Substitutions in a nanobody against bacterial thioredoxin

The target is bacterial thioredoxin: MSEIQLTDQNFQAEVLDEKTKPVLVDFWAAWCGPCQVQGPIIEQVAKEIGVKAKVGKLDVDANPQTAMAHGVMSIPTLVIYKNGKPVWRVSGLQQKEAILKELEANLN

The starting nanobody, numbered sequentially rather than by an antibody scheme: QLQLVESGGGLVQAGGSMRLSCAASRNIDYGFLGWHRQAPGKQRELVAKIIRGRPSYADSVKGRFTISRDNTKNTVYLQMNSLKVEDTAVYYCAAGDATTYRTYWGQGTQVTVSS

This is the structural model for those sequences.
């Protein structure tokens, strides 16, 4: 499944209103070196998880309202949402296997 | 901990000019320096930024606003010219630390443009 470009305008509909499957969100910025390493990993996660989860990215510089509302104070930050609520949050670079483990745990 | 303090806001007539300042409490390796604003009843939006010394602007302010930095004073400026009533907002300074990848915000300064 292709990654979703998340914005302040679509975050509610794409993430918070998604009630049938988990949503992984990568909070990132262009100036952030580790975010550039995280991006390809998130792409691989999206390919492997397929239609079982949604995967999206949000640029915190361009979308400050959502970043602030969700308490993102360092990047990269990954959050898994389920039924509109965060169920997993981590800051810093994460490996594919760790992300997939958490997504799989939330597929119920 | 980095502290950002904005100043220079206030009341100005449409067509006028104003310069905002953002003083940083210490120097860091800046990956991002920027100004955002939030008008009444609106979402906060990016107005101007500097990444790797390159400024860029939202379309709504291009040609009227200039972001700049004085490295010797740890200060970021927003020069606002040809102000319009729709520029009325709280303006926030923001920074990103390229070493820790933490983000920081100031408390905001009110700019009111009267017709």
């Amino acid at each position: 499944m292709s990654e979703i470009q998340l914005t302040d305008q679509n975050f509610q509909a794409e993430v918070l209103d998604e009630k049938t499957k988990p949503v992984l969100v990568d909070f990132w910025a262009a100036w952030c070196g580790p975010c550039q390493v995280q991006g390809p990993i998130i792409e691989q996660v999206a390919k492997e998880i397929g239609v079982k989860a949604k995967v999206g990215k949000l640029d915190v510089d361009a979308n400050p309202q959502t970043a602030m509302a969700h308490g993102v104070m360092s990047i990269p930050t990954l959050v898994i949402y389920k039924n509109g609520k965060p169920v997993w949050r981590v800051s810093g670079l994460q490996q594919k296997e760790a992300i997939l483990k958490e997504l799989e745990a939330n597929l119920n | 901990q980095l502290q950002l303090v904005e100043s220079g806001g206030g009341l100005v007539q449409a067509g006028g000019s104003m310069r905002l300042s953002c003083a940083a409490s210490r120097n860091i390796d800046y990956g991002f320096l920027g100004w955002h604003r939030q008008a009444p009843g609106k979402q906060r939006e990016l107005v101007a930024k500097i990444i790797r010394g390159r400024p860029s602007y939202a379309d709504s302010v291009k040609g009227r606003f200039t972001i700049s930095r004085d490295n010797t004073k740890n200060t970021v400026y927003l020069q606002m010219n040809s102000l319009k009533v729709e520029d009325t907002a709280v303006y926030y300074c923001a920074a990103g630390d390229a070493t820790t990848y933490r983000t920081y915000w100031g408390q905001g300064t009110q700019v009111t443009v009267s017709s």

All structures and outcomes here are computed predictions, and none comes from an experiment.

Trial 1. Introduced into the starting design, which is the first baseline, F32→Y produces no net change in predicted binding. Either ring at this CDR1 position rests against target W31 and D61. The added hydroxyl finds no new partner, and binder H36 loses its hydrogen bond to the backbone of target D61. The baseline keeps F32.

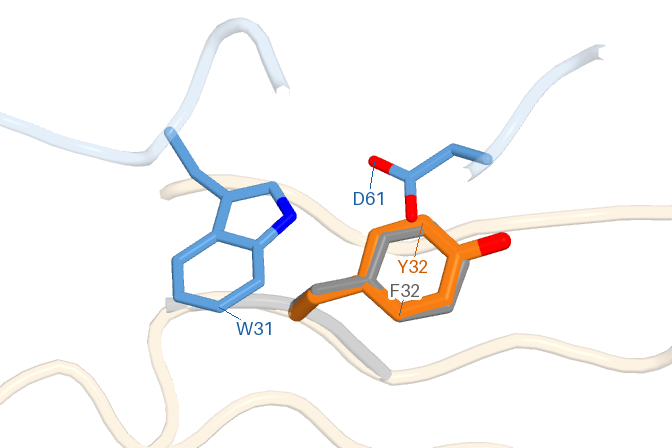
F32→Y beside target W31 and D61, with the old side chain gray, the new one orange and target residues blue. Only one of the repeated predictions is pictured each time, with dashes for its possible hydrogen bonds; the description keeps to bonds found in a majority of the models.

Trial 2. The I51→L variant is predicted to engage the target more strongly than the baseline does. Both isomers at this CDR2 position lie against target W31, while binder Y101 loses its own contact with that tryptophan. The contacts do not explain the gain, though moving the branch point away from the backbone may ease the fit against the indole ring. L51 is carried forward.

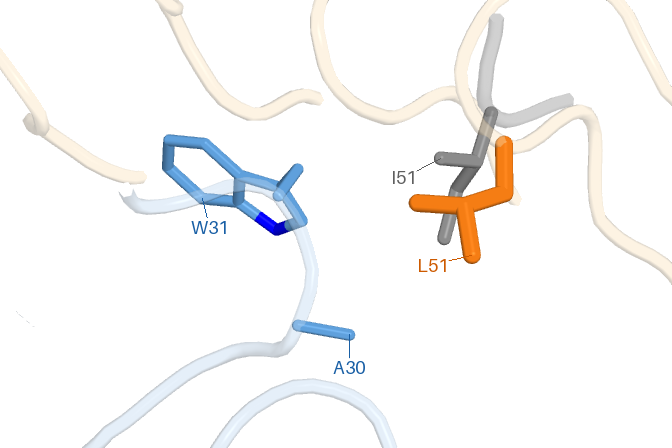
I51→L next to target A30 and W31.

Trial 3. Given R52→H, the model expects greatly diminished binding. Binder R52, in CDR2, only grazes target W31, yet the histidine variant cannot be placed reliably on the target. So small a contact does not account for so large a loss. R52 stays.

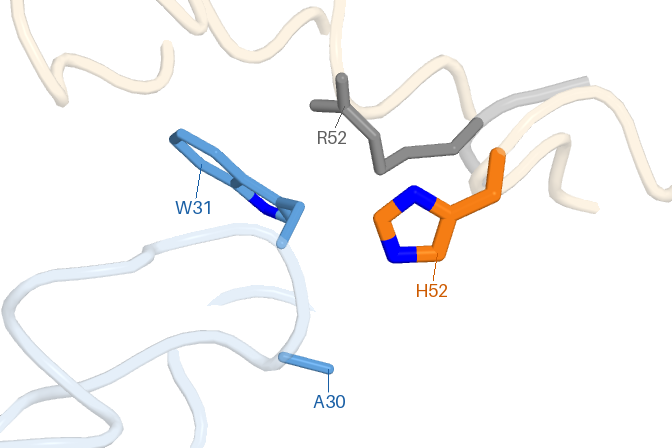
R52→H laid onto the earlier design's pose, near target A30 and W31.

Trial 4. According to the structural model, G31→F sharply decreases binding. Binder G31, in CDR1, sits at the edge of target W31, and with phenylalanine there no dependable complex emerges. The ring may lack room, or the loop may need a backbone shape that glycine adopts most easily. G31 stays.

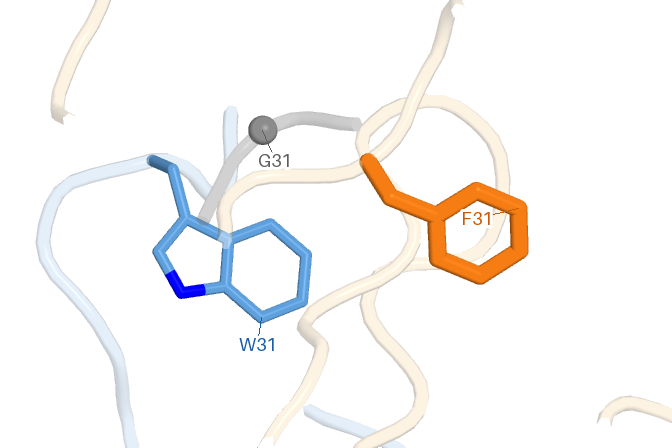
Binder G31→F overlaid on the earlier pose, with target W31.

Trial 5. Y101→F is evaluated for its effect on binding, and the predicted call is neutral. Like tyrosine, phenylalanine at this CDR3 position covers target C32, P34 and I75 and forms a backbone-to-backbone hydrogen bond with I75, so the hydroxyl appears dispensable. Binder R52 gains packing against target W31 and a hydrogen bond to its backbone, with no net benefit. Y101 stays.

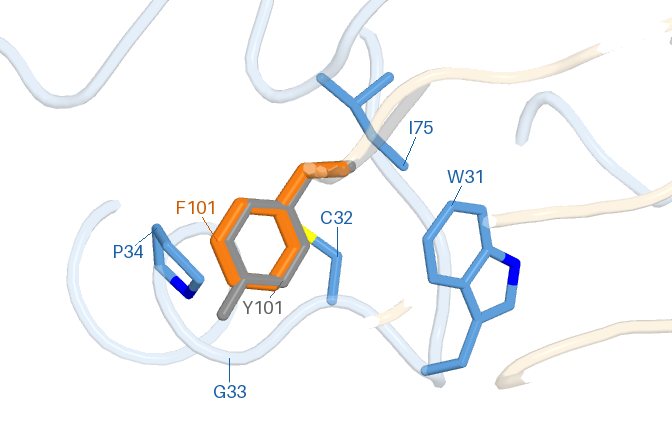
Y101→F among target W31, C32, G33, P34 and I75.

Trial 6. Predicted binding, given D97→A/Y101→F, drops steeply. In the baseline CDR3, D97 brushes target W31 and Y101 meets target C32, P34 and I75; the variant has no trustworthy bound position. Since Y101→F alone is neutral, the loss points to D97→A or to the combination. The aspartate may help shape the loop, a role its target contacts would not reveal. Neither substitution is kept.

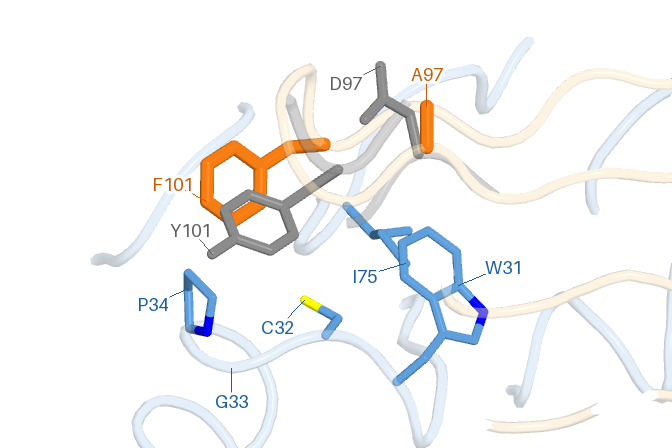
D97→A/Y101→F laid onto the earlier pose, with target W31, C32, P34 and I75.

Trial 7. Introduced into the baseline, L51→W/G96→D produces a large loss in predicted binding. Binder L51 leans on target W31, which G96 of CDR3 only just reaches, and after the change the model cannot settle on a complex. A bulky indole could crowd the target tryptophan, and an aspartate could bury a charge or strain the loop, but the effects cannot be separated. Both substitutions are dropped.

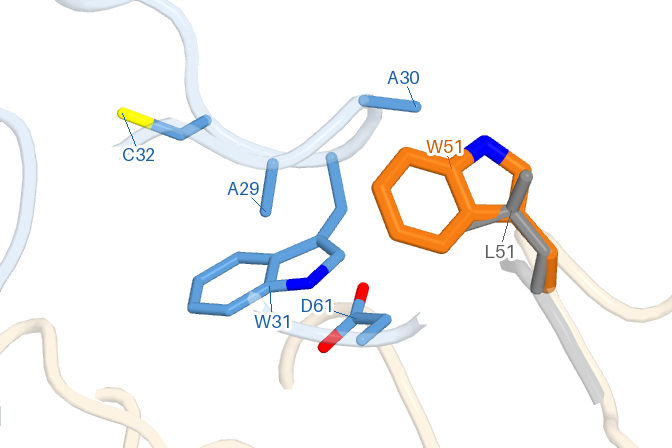
L51→W superimposed on the earlier pose, with target A30, W31, C32 and D61.

Trial 8. The Y101→P variant is expected to engage the target far less strongly than the baseline does. Its placement is uncertain, whereas binder Y101 lies over target C32, P34 and I75 and pairs with the I75 backbone. Proline has no amide hydrogen and restricts the main chain, so it plausibly disrupts that pairing as well as removing the aromatic surface. Y101 stays.

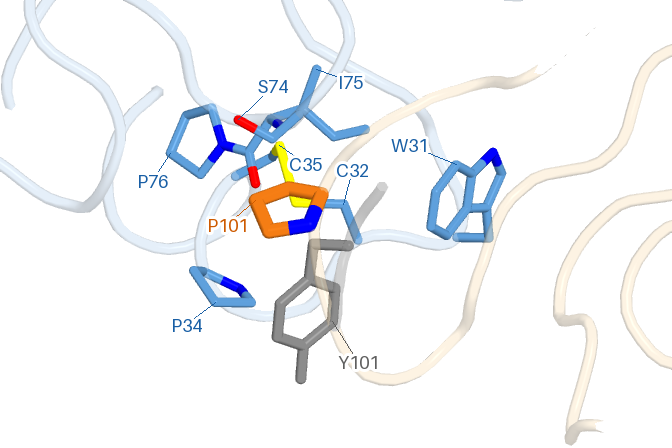
Y101→P laid onto the earlier pose, near target C32, P34, S74 and I75.

Trial 9. Given F32→V/D97→R, the model expects much weaker binding. Binder F32 contacts target W31 and D61, and binder D97 skims W31, but the variant yields no reliable arrangement to compare. Valine shortens the reach of one side chain, while arginine reverses the charge of the other. Both variants lacking D97 fare badly, although neither isolates it. The baseline is unchanged.

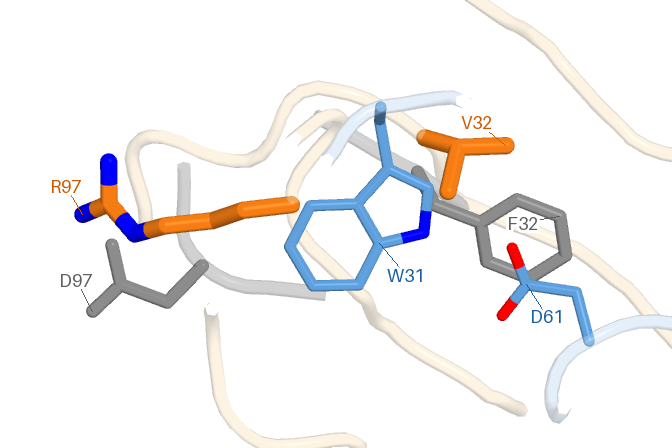
F32→V/D97→R overlaid on the earlier pose, with target W31 and D61.

Trial 10. According to the structural model, L51→Y decreases binding. Tyrosine keeps the contact with target W31, extends to target A30 and hydrogen-bonds to the A30 backbone. These added contacts do not explain the loss. Fitting a larger ring and stripping water from its hydroxyl may cost more than the new bond returns. L51 stays.

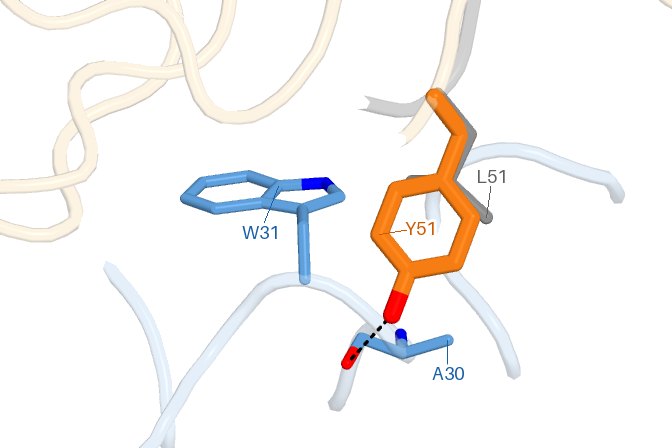
L51→Y beside target A30 and W31.

Trial 11. R102→V is evaluated, and the predicted effect on binding is strongly unfavorable. Binder R102, in CDR3, has only glancing contact with target W31, M73 and S74, and the valine variant has no well-defined binding mode. The neighbors on both sides, Y101 and T103, hydrogen-bond to the target's backbone, so the substitution may disturb that stretch indirectly. R102 stays.

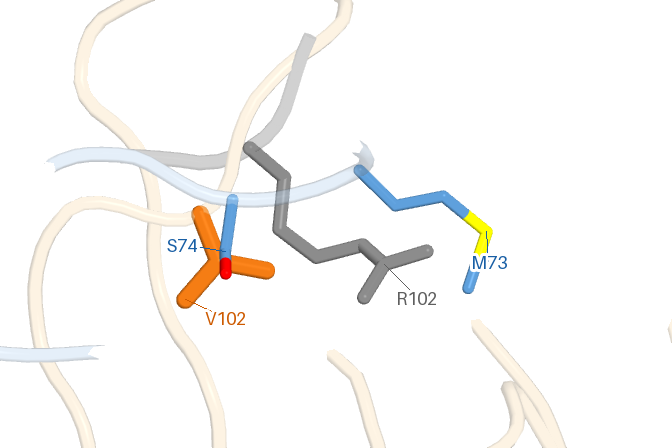
R102→V near target M73 and S74.

Trial 12. Computed binding, given G31→L, falls a long way. The marginal contact of binder G31 with target W31 gives way to a complex the model cannot resolve. An aliphatic side chain fares as poorly as the aromatic one, which supports the inference that this position needs glycine's small size or backbone freedom. G31 stays.

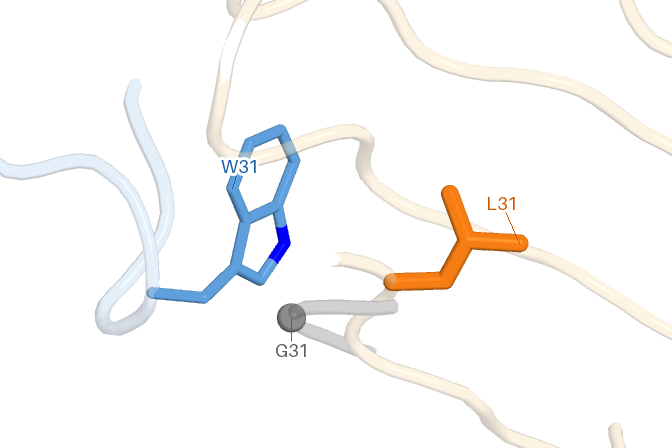
Binder G31→L beside target W31.

Trial 13. Introduced into the baseline, R52→Y/T103→L produces a gain in predicted binding. In CDR3, L103 retains threonine's contact with target W31 and its backbone hydrogen bond with target M73, and adds packing against target V60, V72, M73 and I75. That nonpolar patch should suit leucine better than a short, polar side chain. In CDR2, Y52 settles against target W31 and hydrogen-bonds to its backbone, where arginine hardly made contact. Either substitution or both could supply the gain, and both are carried forward.

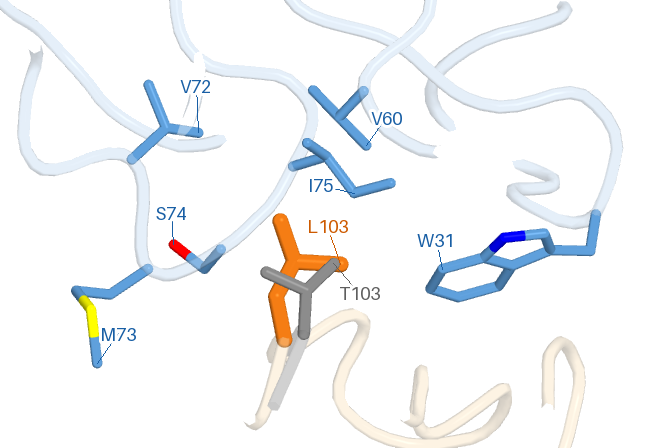
T103→L among target W31, V60, V72, M73 and I75.

Trial 14. The F32→M variant is predicted to engage the target more strongly than the baseline does. Methionine touches the same target residues, W31 and D61, but the surroundings shift. Binder K49, in CDR2, gains a salt bridge with target D61, while binder H36 loses its hydrogen bond to the D61 backbone. Binder W105, in the framework, trades contact with target P64 for M73. A flexible, nonpolar chain may let the nanobody seat itself more favorably than a rigid ring does. M32 is carried forward.

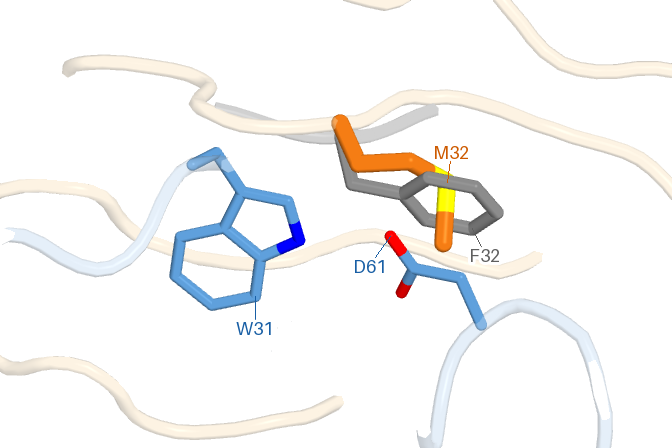
F32→M with target W31 and D61.

Trial 15. Given L103→S, the model expects severely diminished binding. Binder L103 spans target W31, V60, V72, M73 and I75, and the serine variant finds no convincing position on the target. Serine could in principle make the same backbone hydrogen bond with target M73, so the loss probably reflects the missing nonpolar bulk. L103 stays.

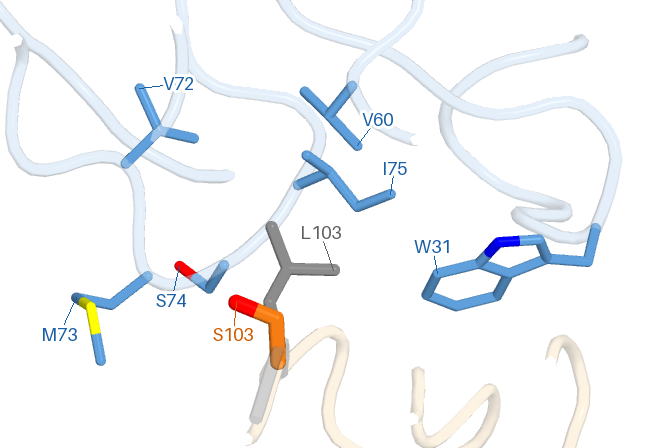
L103→S laid onto the earlier pose, with target W31, V60, V72, M73 and I75.

Trial 16. According to the structural model, M32→Y/Y101→Q greatly decreases binding. Binder Y32 still meets target W31 and D61, and Q101 keeps the contacts with target C32, P34 and I75, including the backbone bond. However, binder K49 loses its salt bridge to target D61, and binder W105 returns from target M73 to P64. This fits the return of a ring at position 32, while glutamine may be too polar for the surface it covers. Their shares of the loss are unknown, and neither is kept.

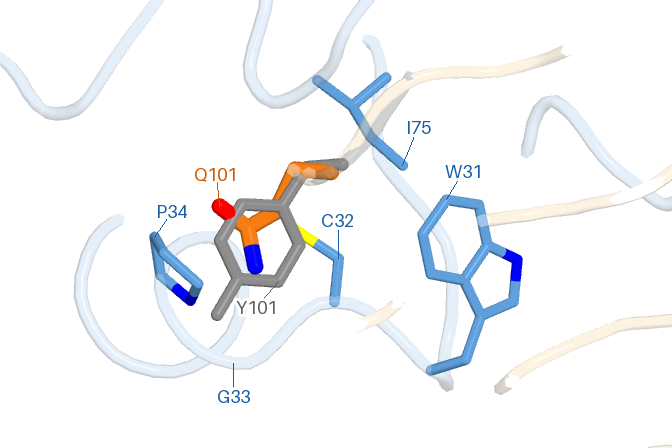
Y101→Q among target W31, C32, G33, P34 and I75.

Trial 17. M32→H is evaluated, and the computed call on binding is strongly unfavorable. Histidine remains against target W31 and D61, but again the salt bridge from binder K49 disappears and binder W105 exchanges target M73 for P64. A substitution at position 32 is therefore enough to cause this shift. The rigid, polar imidazole is probably also a poorer neighbor for the target tryptophan than methionine is. M32 stays.

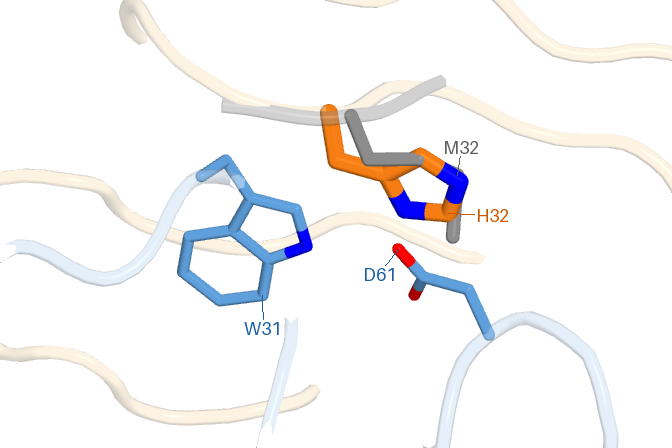
M32→H beside target W31 and D61.

Trial 18. Predicted binding, given M32→K, drops. Lysine preserves the packing with target W31 and D61 and forms its own salt bridge to D61, but binder K49 loses that partner, and binder W105 again moves from target M73 to P64. The new ion pair thus only replaces an existing one, while putting a charge where methionine offers nonpolar surface. The flexible chain and replacement bridge may explain why the loss is milder than with histidine. M32 stays.

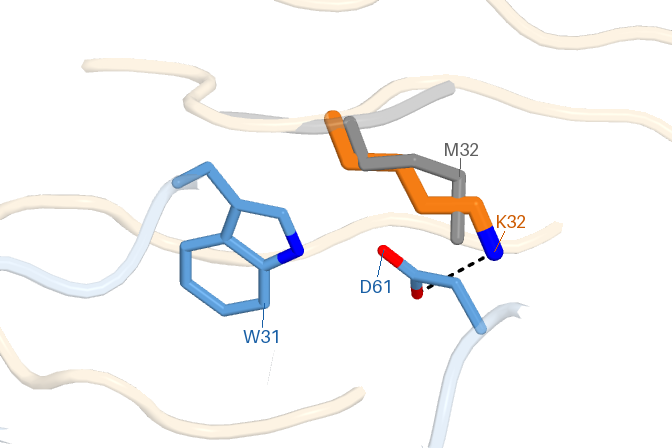
M32→K with target W31 and D61.

The best design overall is the baseline set in trial 14, which carries F32→M/I51→L/R52→Y/T103→L. It is predicted to bind far better than the starting nanobody, and its interface is modelled with confidence.

Its sequence is: QLQLVESGGGLVQAGGSMRLSCAASRNIDYGMLGWHRQAPGKQRELVAKILYGRPSYADSVKGRFTISRDNTKNTVYLQMNSLKVEDTAVYYCAAGDATTYRLYWGQGTQVTVSS

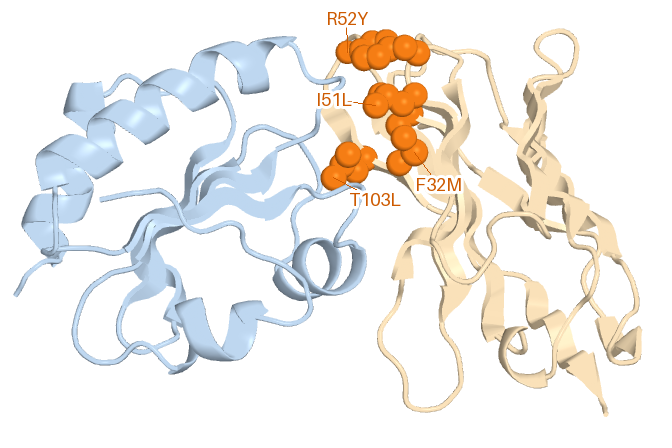
The whole final complex, with the target pale blue, the binder pale orange and the side chains that differ from the start as orange spheres.

The predictions favor a binder that surrounds target W31 with largely nonpolar side chains, here M32, L51, Y52 and L103. At binder position 32, flexible, uncharged methionine does best, and it comes with a salt bridge from binder K49 to target D61. At position 51, leucine is preferred to isoleucine or tyrosine. Position 103 appears to need enough hydrophobic bulk to reach target V60, V72, M73 and I75, although the gain from L103 is never separated from that of Y52.

The favored design also pairs its CDR3 backbone with the target's, Y101 with target I75 and L103 with target M73. Either tyrosine or phenylalanine serves at position 101, over target C32 and P34. The binder's framework completes the interface, with H36, Q43, R44 and W105 together covering target P64, Q65, M68 and M73.

The predictions argue against histidine or lysine at binder position 32, proline at 101, serine at 103 and bulky replacements for G31. They also counsel care with residues that scarcely meet the target: R52→H and R102→V each bring large predicted losses, as do the paired substitutions involving G96 or D97. An added hydrogen bond or salt bridge is not sufficient reason to keep a substitution, since L51→Y and M32→K each make one and still weaken predicted binding.